Side-chain preferences of a minibinder against mycoredoxin

A tryptophan on a loop, just ahead of a Cys-Pro-Asp-Cys motif, was the most distinctive residue of the site studied here. The target was a mycoredoxin from an unclassified member of the Caldilineaceae, and the binder was a helical protein of 89 residues. All structures and effects described below came from prediction, and none was confirmed by experiment.

Target sequence: MSDQKDSQVVVYSTTWCPDCIMAKKVLDSMKVDYTDINIEQDPDAVETVLSINNGSRSVPTIVFADGSTLTEPSVVVLRNRIEELSLAG

Starting binder sequence: PSDEERIEELIRLLARMSPAKRERFLRRAEEFAREHLPEDVEHFVLMAAFALRIAAAGGVRGMTPDMRHYLRRHPLKVRLLLRIAREVA

Folding the sequences together gives this model.
Amino acid sequence: MSDQKDSQVVVYSTTWCPDCIMAKKVLDSMKVDYTDINIEQDPDAVETVLSINNGSRSVPTIVFADGSTLTEPSVVVLRNRIEELSLAG
Amino acid sequence: PSDEERIEELIRLLARMSPAKRERFLRRAEEFAREHLPEDVEHFVLMAAFALRIAAAGGVRGMTPDMRHYLRRHPLKVRLLLRIAREVA
């Protein structure tokens, strides 16, 4: 059973997306515990992304435990949200 | 030419490059970004690498709608990468 579903941060991503790579580097550097969900082979994940983004398959889409989301955030925006929510390790 | 035509030309040029030229393309992209896009160096280089990934994986025909959509959201960077690709080609 995967413990990744207990993470306070969920990242919907693809392996090829430059923004996804940068977002995960920020999360790794700040030692955030997150679950990475690759949408390329997961129709339910695609539907979640579409729902969050009003019909757009935008990645990365990042979901926080408080229910807030960030779609395609800049590094600065992502760092600020992580600090605001005290998620850095 | 349209943004779509530029995307396809970029991918076609990269697909015809030897491994040595692809390596030079990446090096030139980094050099360009350090001089002209200092706040965006990593993203620009990742976009160059992404374009090379598309070129290696079947070129224009292998480009998924999501990959194409992503490149369409970055028209200035695509134009700059195309200029660099033409220089290296």

On the target, Trp16 and its loop neighbors Thr14 and Thr15 led into a helix bearing Pro18, Asp19, Ile21, Met22 and Lys25, while other loops contributed Glu40, Arg57 and Glu72. The binder faced this surface with its third and fourth helices. Each candidate carried substitutions in the binder and was compared with the baseline, the best design up to that point.

The first candidate was R53N+Y70R. In helix 3, Arg53 had hydrogen-bonded to target Thr15 and rested on Trp16; in helix 4, Tyr70 had covered the target from Trp16 to Asp19, hydrogen-bonding to the latter. The pair was predicted to weaken binding. Asn53 kept only the tryptophan contact, and Arg70 turned toward target Thr14 and Cys17. New polar contacts formed elsewhere, but binder Asp66 lost its salt bridge to target Arg57. Neither substitution could be blamed individually.

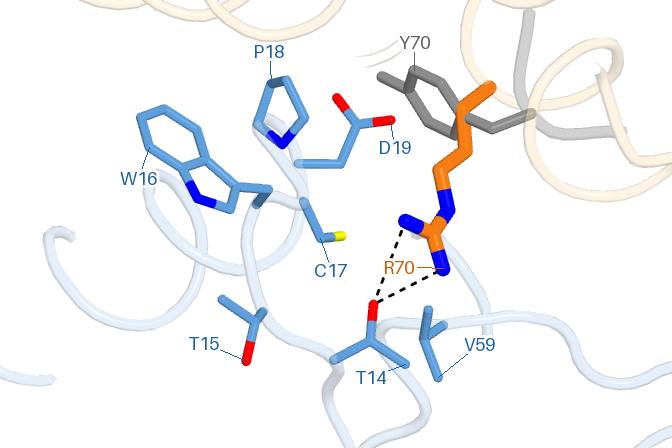
Y70R near target residues Thr14 to Asp19, with the old side chain in gray, the new one in orange and the target's residues in blue. Only one of the repeated predictions is pictured each time, with dashes for its possible hydrogen bonds; the description keeps to bonds found in a majority of the models.

R53F, made on its own, put an aromatic ring in place of the arginine touching target Thr15 and Trp16. The calculation disfavored it and gave no reliable arrangement of the complex. Phenylalanine cannot donate a side-chain hydrogen bond to the threonine, which may have been part of the cost.

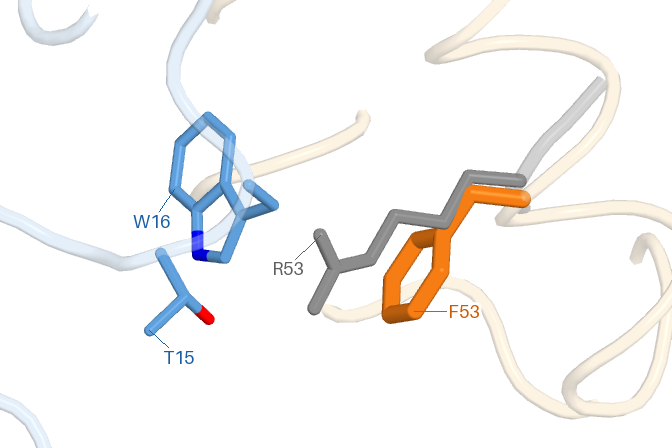
R53F beside target residues Thr15 and Trp16.

L46V shortened a helix 3 leucine that lay against the target's Pro18, Ile21 and Met22. Binding was predicted to weaken greatly, and the binder could not be placed with confidence. Valine probably reached this hydrophobic patch less well, and its branching next to the backbone also suits a helix poorly.

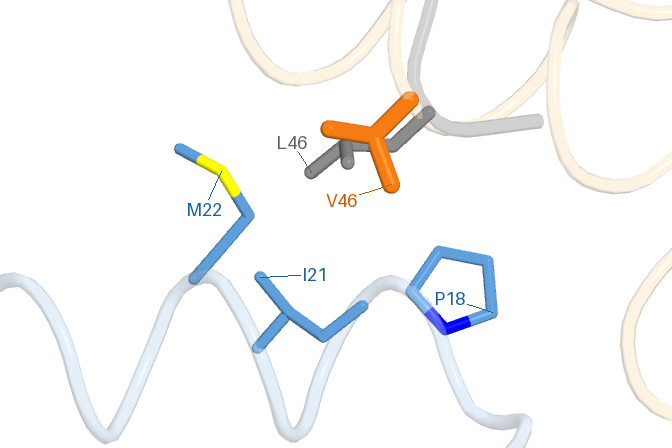
L46V with target residues Pro18, Ile21 and Met22.

D66E+R73N altered two charged residues of helix 4. Asp66 had touched target Trp16 and paired with Arg57, while Arg73 had paired with target Glu72. This candidate was disfavored by the calculation, and its position on the target was uncertain. Lengthening one salt-bridge partner and neutralizing another could each have disturbed the pairing.

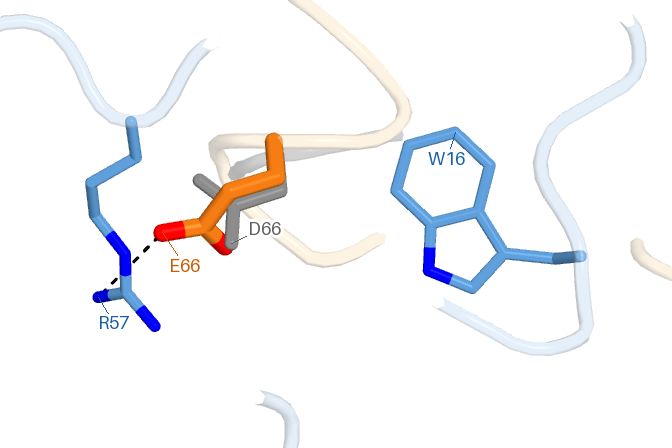
D66E near target residues Trp16 and Arg57.

In E42L+M67L, leucines replaced the helix 3 glutamate paired with target Lys25 and the helix 4 methionine lying on target Trp16. A large weakening of binding was predicted, with no dependable model of the complex. Loss of the negative charge opposite the lysine was a plausible cause, although the change from flexible methionine may also have contributed.

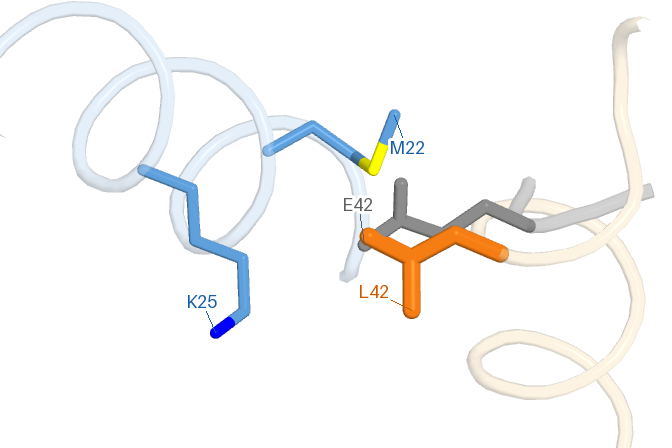
E42L with target residues Met22 and Lys25.

H43F exchanged a helix 3 histidine that hydrogen-bonded to target Asp19 and leaned on Met22. The calculation strongly disfavored it, leaving the binder's placement unresolved. Phenylalanine has a ring but no polar atoms in its side chain, so the histidine's value probably lay in partnering the aspartate.

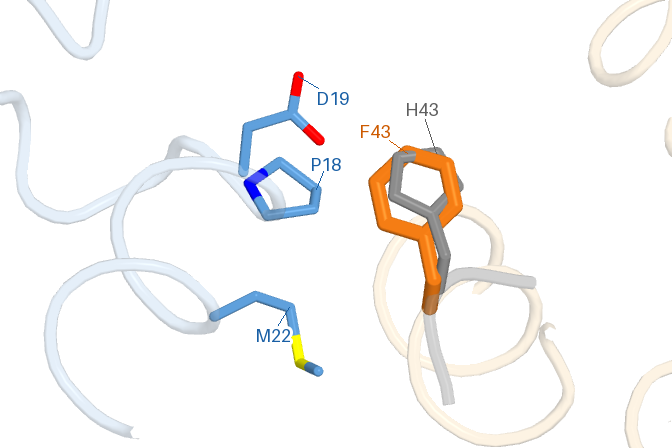
H43F among target residues Pro18, Asp19 and Met22.

Y70E placed an acid where the tyrosine had spanned the target's Trp16, Cys17, Pro18 and Asp19. It was predicted to strengthen binding and became the baseline. Glu70 touched Pro18 and accepted a hydrogen bond from the backbone of Asp19, despite lying near that residue's like charge. Binder His43 gained contact with Pro18, and binder His69 and Arg73 reached target Glu72 and Asp19, respectively. Meanwhile, binder Arg53 lost its bond to Thr15, and Asp66 and Met67 left Trp16. Removing the bulky ring may have let the helices settle more favorably.

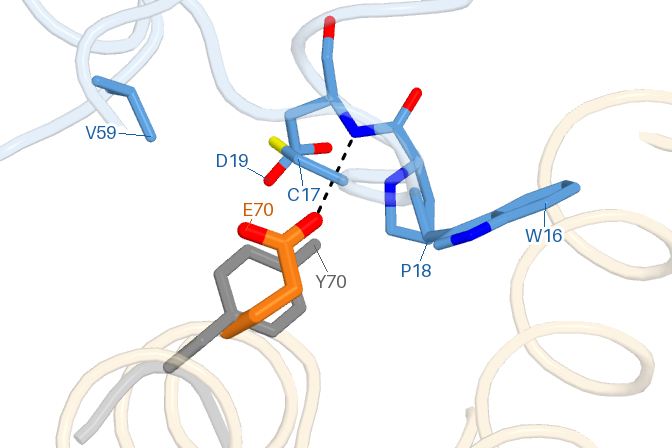
Y70E against target residues Trp16 to Asp19 and Val59.

R53F was then tested in this background, where the arginine merely rested on target Trp16. The calculation disfavored the substitution. Phe53 touched the same tryptophan, so the contacts did not explain the difference.

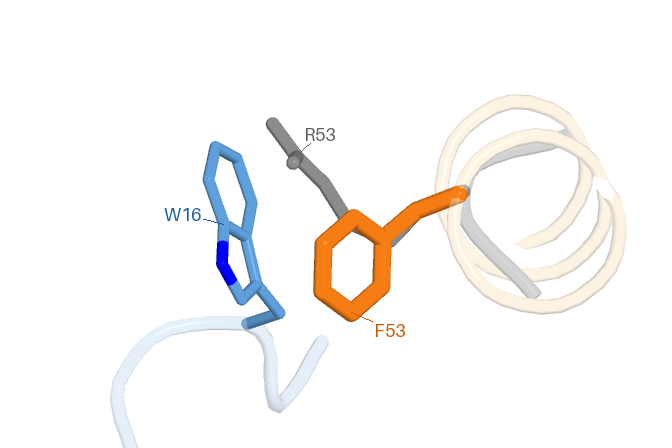
R53F next to target Trp16.

L46A reduced the leucine on the target's Pro18, Ile21 and Met22 to a methyl group, and weaker binding was predicted. Ala46 touched only Pro18, and binder Glu42 lost contact with Met22. Because alanine suits helices well, the likely cost was incomplete coverage of the hydrophobic patch.

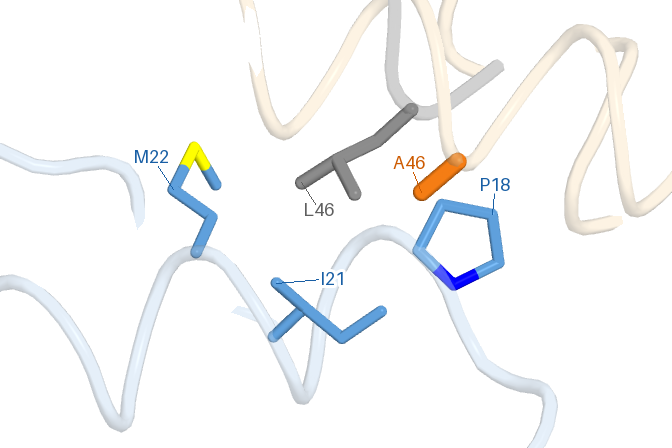
L46A with target residues Pro18, Ile21 and Met22.

E70P replaced the glutamate that touched target Pro18 and bonded to the backbone of Asp19. The calculation favored this candidate, which was carried forward as the baseline. Pro70 lay against target Cys17 and Pro18, while binder Asp66 came against target Thr14 and near the like-charged Glu40. Proline often disrupts helices, but here a compact, uncharged ring probably fitted the surface and relieved repulsion from Asp19.

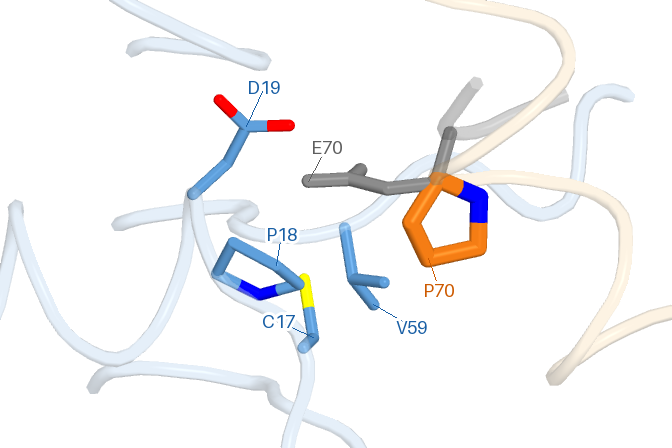
E70P near target residues Cys17, Pro18, Asp19 and Val59.

With Pro70 in place, R53F was applied to an arginine that still touched only target Trp16. Binding was predicted to weaken sharply. Phe53 retained that contact, but binder Asp66 moved away from target Thr14 and Glu40, and Pro70 from Cys17. The rigid ring may have shifted the binder where a flexible arginine could adapt.

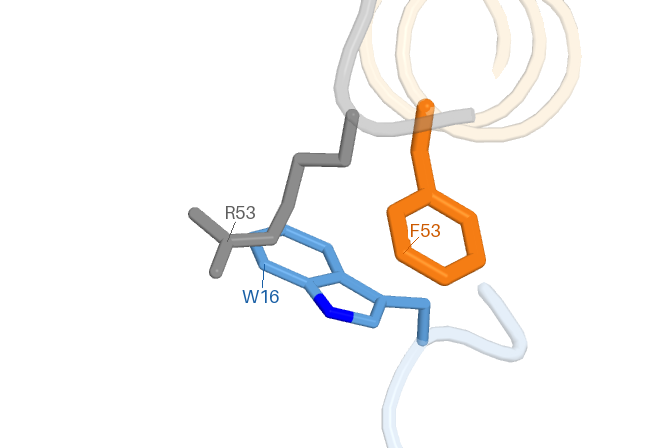
R53F alongside target Trp16.

H69R lengthened a helix 4 residue that had hydrogen-bonded to target Glu72. It was disfavored by the calculation. Arg69 lost that bond and lay near the positive charge of target Arg57. Binder Ile54 and Met67 gained contact with Trp16, but His43 and Leu46 left Pro18, and Asp66 left Thr14. In this background, the arginine apparently found repulsion without a compensating partner.

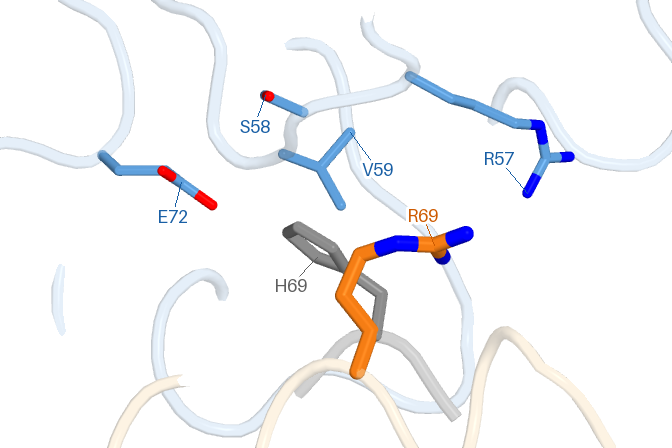
H69R near target residues Arg57, Ser58, Val59 and Glu72.

F50W enlarged the helix 3 ring that sat on target Trp16 and Pro18. The calculation disfavored it by a wide margin. Trp50 touched the same residues, while binder Asp66 and Pro70 lost their respective contacts with target Thr14 and Cys17. The extra bulk probably held helix 4 away from the target.

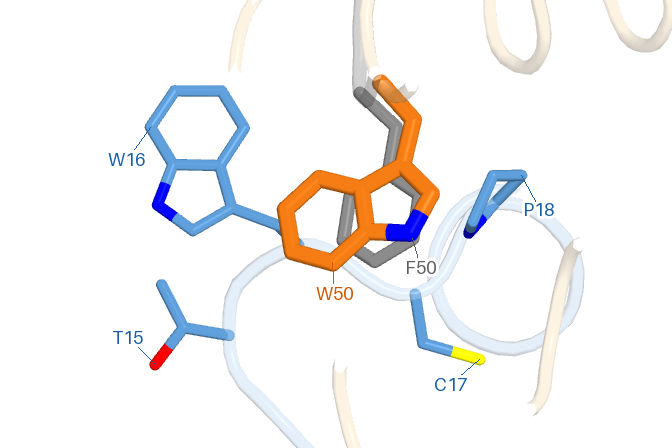
F50W against target residues Thr15 to Pro18.

E42W substituted tryptophan for the glutamate, which by then lay on target Met22 as well as pairing with Lys25. Much weaker binding was predicted. Trp42 extended its contacts to target Ile21, and binder Ile54 and Met67 reached Trp16, but the salt bridge disappeared, His43 left Pro18 and Pro70 left Cys17. Added hydrophobic surface seemed a poor exchange for the charge pair.

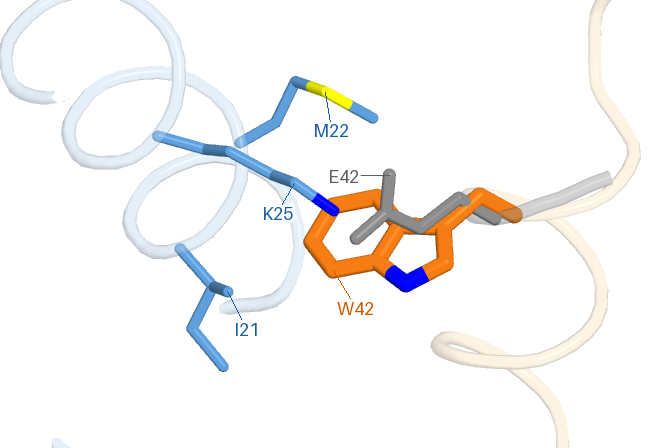
E42W with target residues Ile21, Met22 and Lys25.

E42P+M47Q changed that same partner of target Met22 and Lys25 together with a helix 3 methionine touching target Pro18. The pair was heavily disfavored by the calculation, and no trustworthy complex emerged. Proline removed the charge and may have distorted the helix, while glutamine brought polarity to a nonpolar contact; their effects could not be separated.

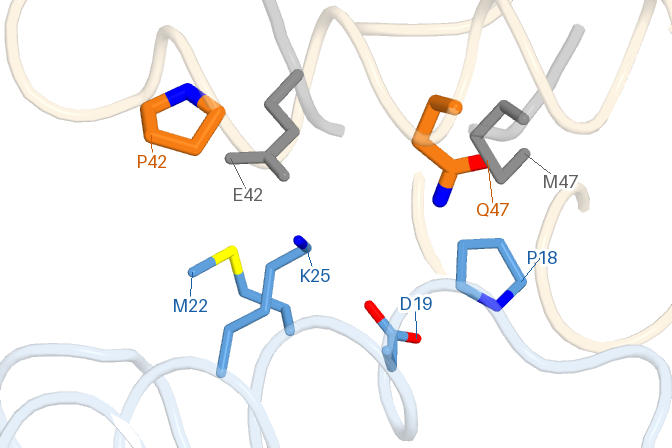
E42P and M47Q near target residues Pro18, Asp19, Met22 and Lys25.

H74K altered a loop histidine just beyond helix 4, which lay against target Asp19 and hydrogen-bonded to it. The substitution was predicted to weaken binding considerably. Lys74 made no lasting contact with the target, and binder His43 and Asp66 lost touch with target Met22 and Thr14, respectively. A well-placed hydrogen bond apparently mattered more here than a positive charge on a mobile chain.

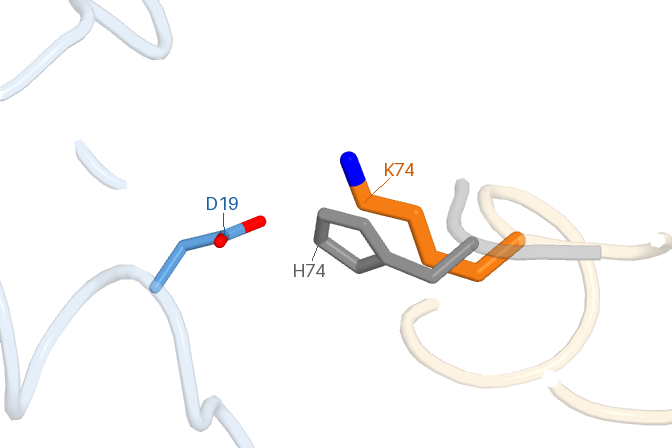
H74K near target Asp19.

L46F set a larger side chain on the target's Pro18, Ile21 and Met22. The calculation strongly disfavored it. Phe46 kept these contacts and also reached target Lys25, against which binder Glu42 no longer rested. The ring probably crowded its neighbor, and the results for valine, alanine and phenylalanine together suggested a space sized for leucine.

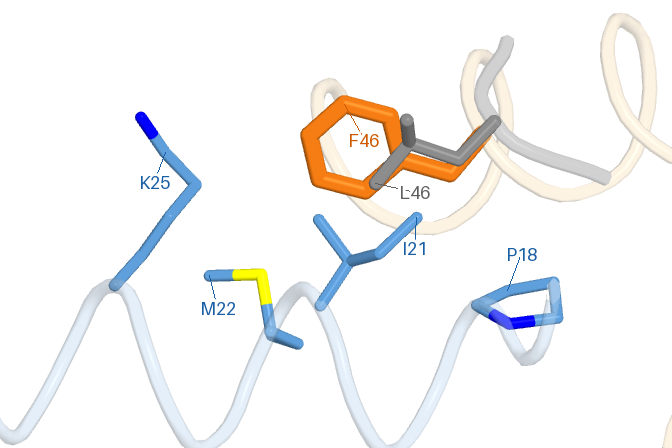
L46F among target residues Pro18, Ile21, Met22 and Lys25.

F50L+H69R combined replacement of the phenylalanine on target Trp16 and Pro18 with that of the histidine bonded to target Glu72. It was predicted to strengthen binding and became the baseline. Leu50 kept the phenylalanine's contacts, and Arg69 now lay along target Arg57, hydrogen-bonding to its backbone. Binder Arg53 bonded to both the side chain and backbone of target Thr15, although Pro70 left Cys17. Since H69R alone had been disfavored against the same baseline, the leucine made the difference, perhaps by allowing a closer approach. Whether it needed Arg69 remained untested.

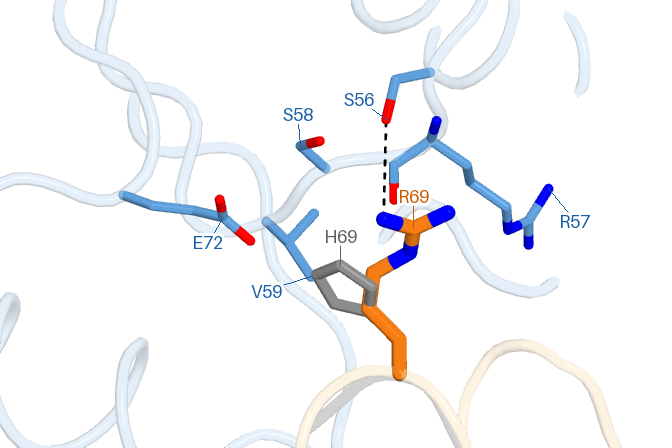
H69R near target residues Ser56 to Val59 and Glu72.

R53I replaced the arginine that now hydrogen-bonded to target Thr15 and rested on both it and Trp16. A large loss of binding strength was predicted, and the complex could not be modeled reliably. Isoleucine lacks both the reach and the hydrogen-bond donors of arginine, which probably accounted for the result.

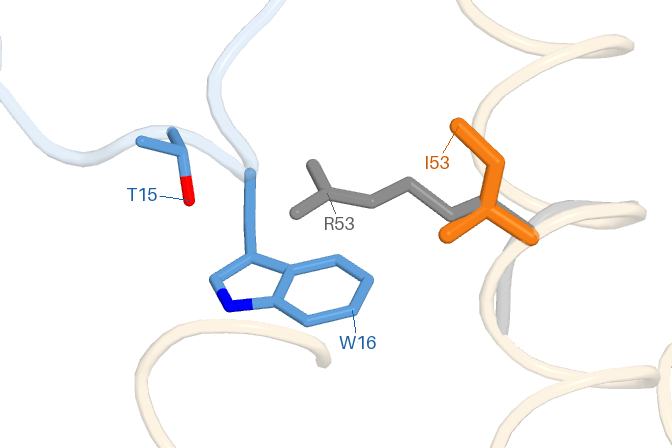
R53I, laid onto the earlier design's pose, beside target residues Thr15 and Trp16.

The best design overall therefore differed from the start by F50L+H69R+Y70P. It was predicted to bind far more strongly than the starting design, and its interface was modeled with confidence.

Final binder sequence: PSDEERIEELIRLLARMSPAKRERFLRRAEEFAREHLPEDVEHFVLMAALALRIAAAGGVRGMTPDMRRPLRRHPLKVRLLLRIAREVA

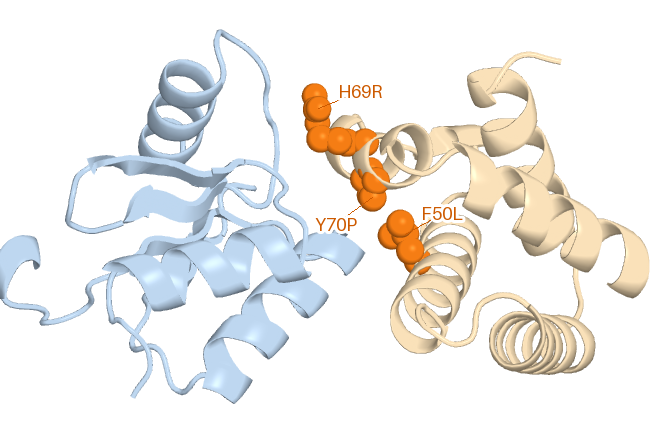
The whole final complex, with the target in pale blue, the binder in pale orange and the side chains that differ from the start as orange spheres.

Taken together, the predictions favored a hydrophobic center built from side chains of moderate size. Binder Leu46 covered the target's Pro18, Ile21 and Met22, and Leu50 bridged Trp16 and Pro18, supported by Met47, Ile54 and Met67. At binder position 70, compact proline was preferred to glutamate, and glutamate to tyrosine.

Around this center, the calculation favored specific polar partners: an acid at binder position 42 for target Lys25, histidines at 43 and 74 for target Asp19, and arginine at 53 for target Thr15 and Trp16. Binder Arg73 paired with target Asp19 and Glu72, and Asp66 with target Arg57, though these two were only changed together. Arginine at binder position 69 was favored only alongside Leu50, where it reached the backbone of target Arg57. The changes to avoid, by these predictions, were shrinking or enlarging Leu46, enlarging the ring at position 50, exchanging His74 for lysine, and replacing the polar residues at 42, 43 or 53 with hydrophobic ones.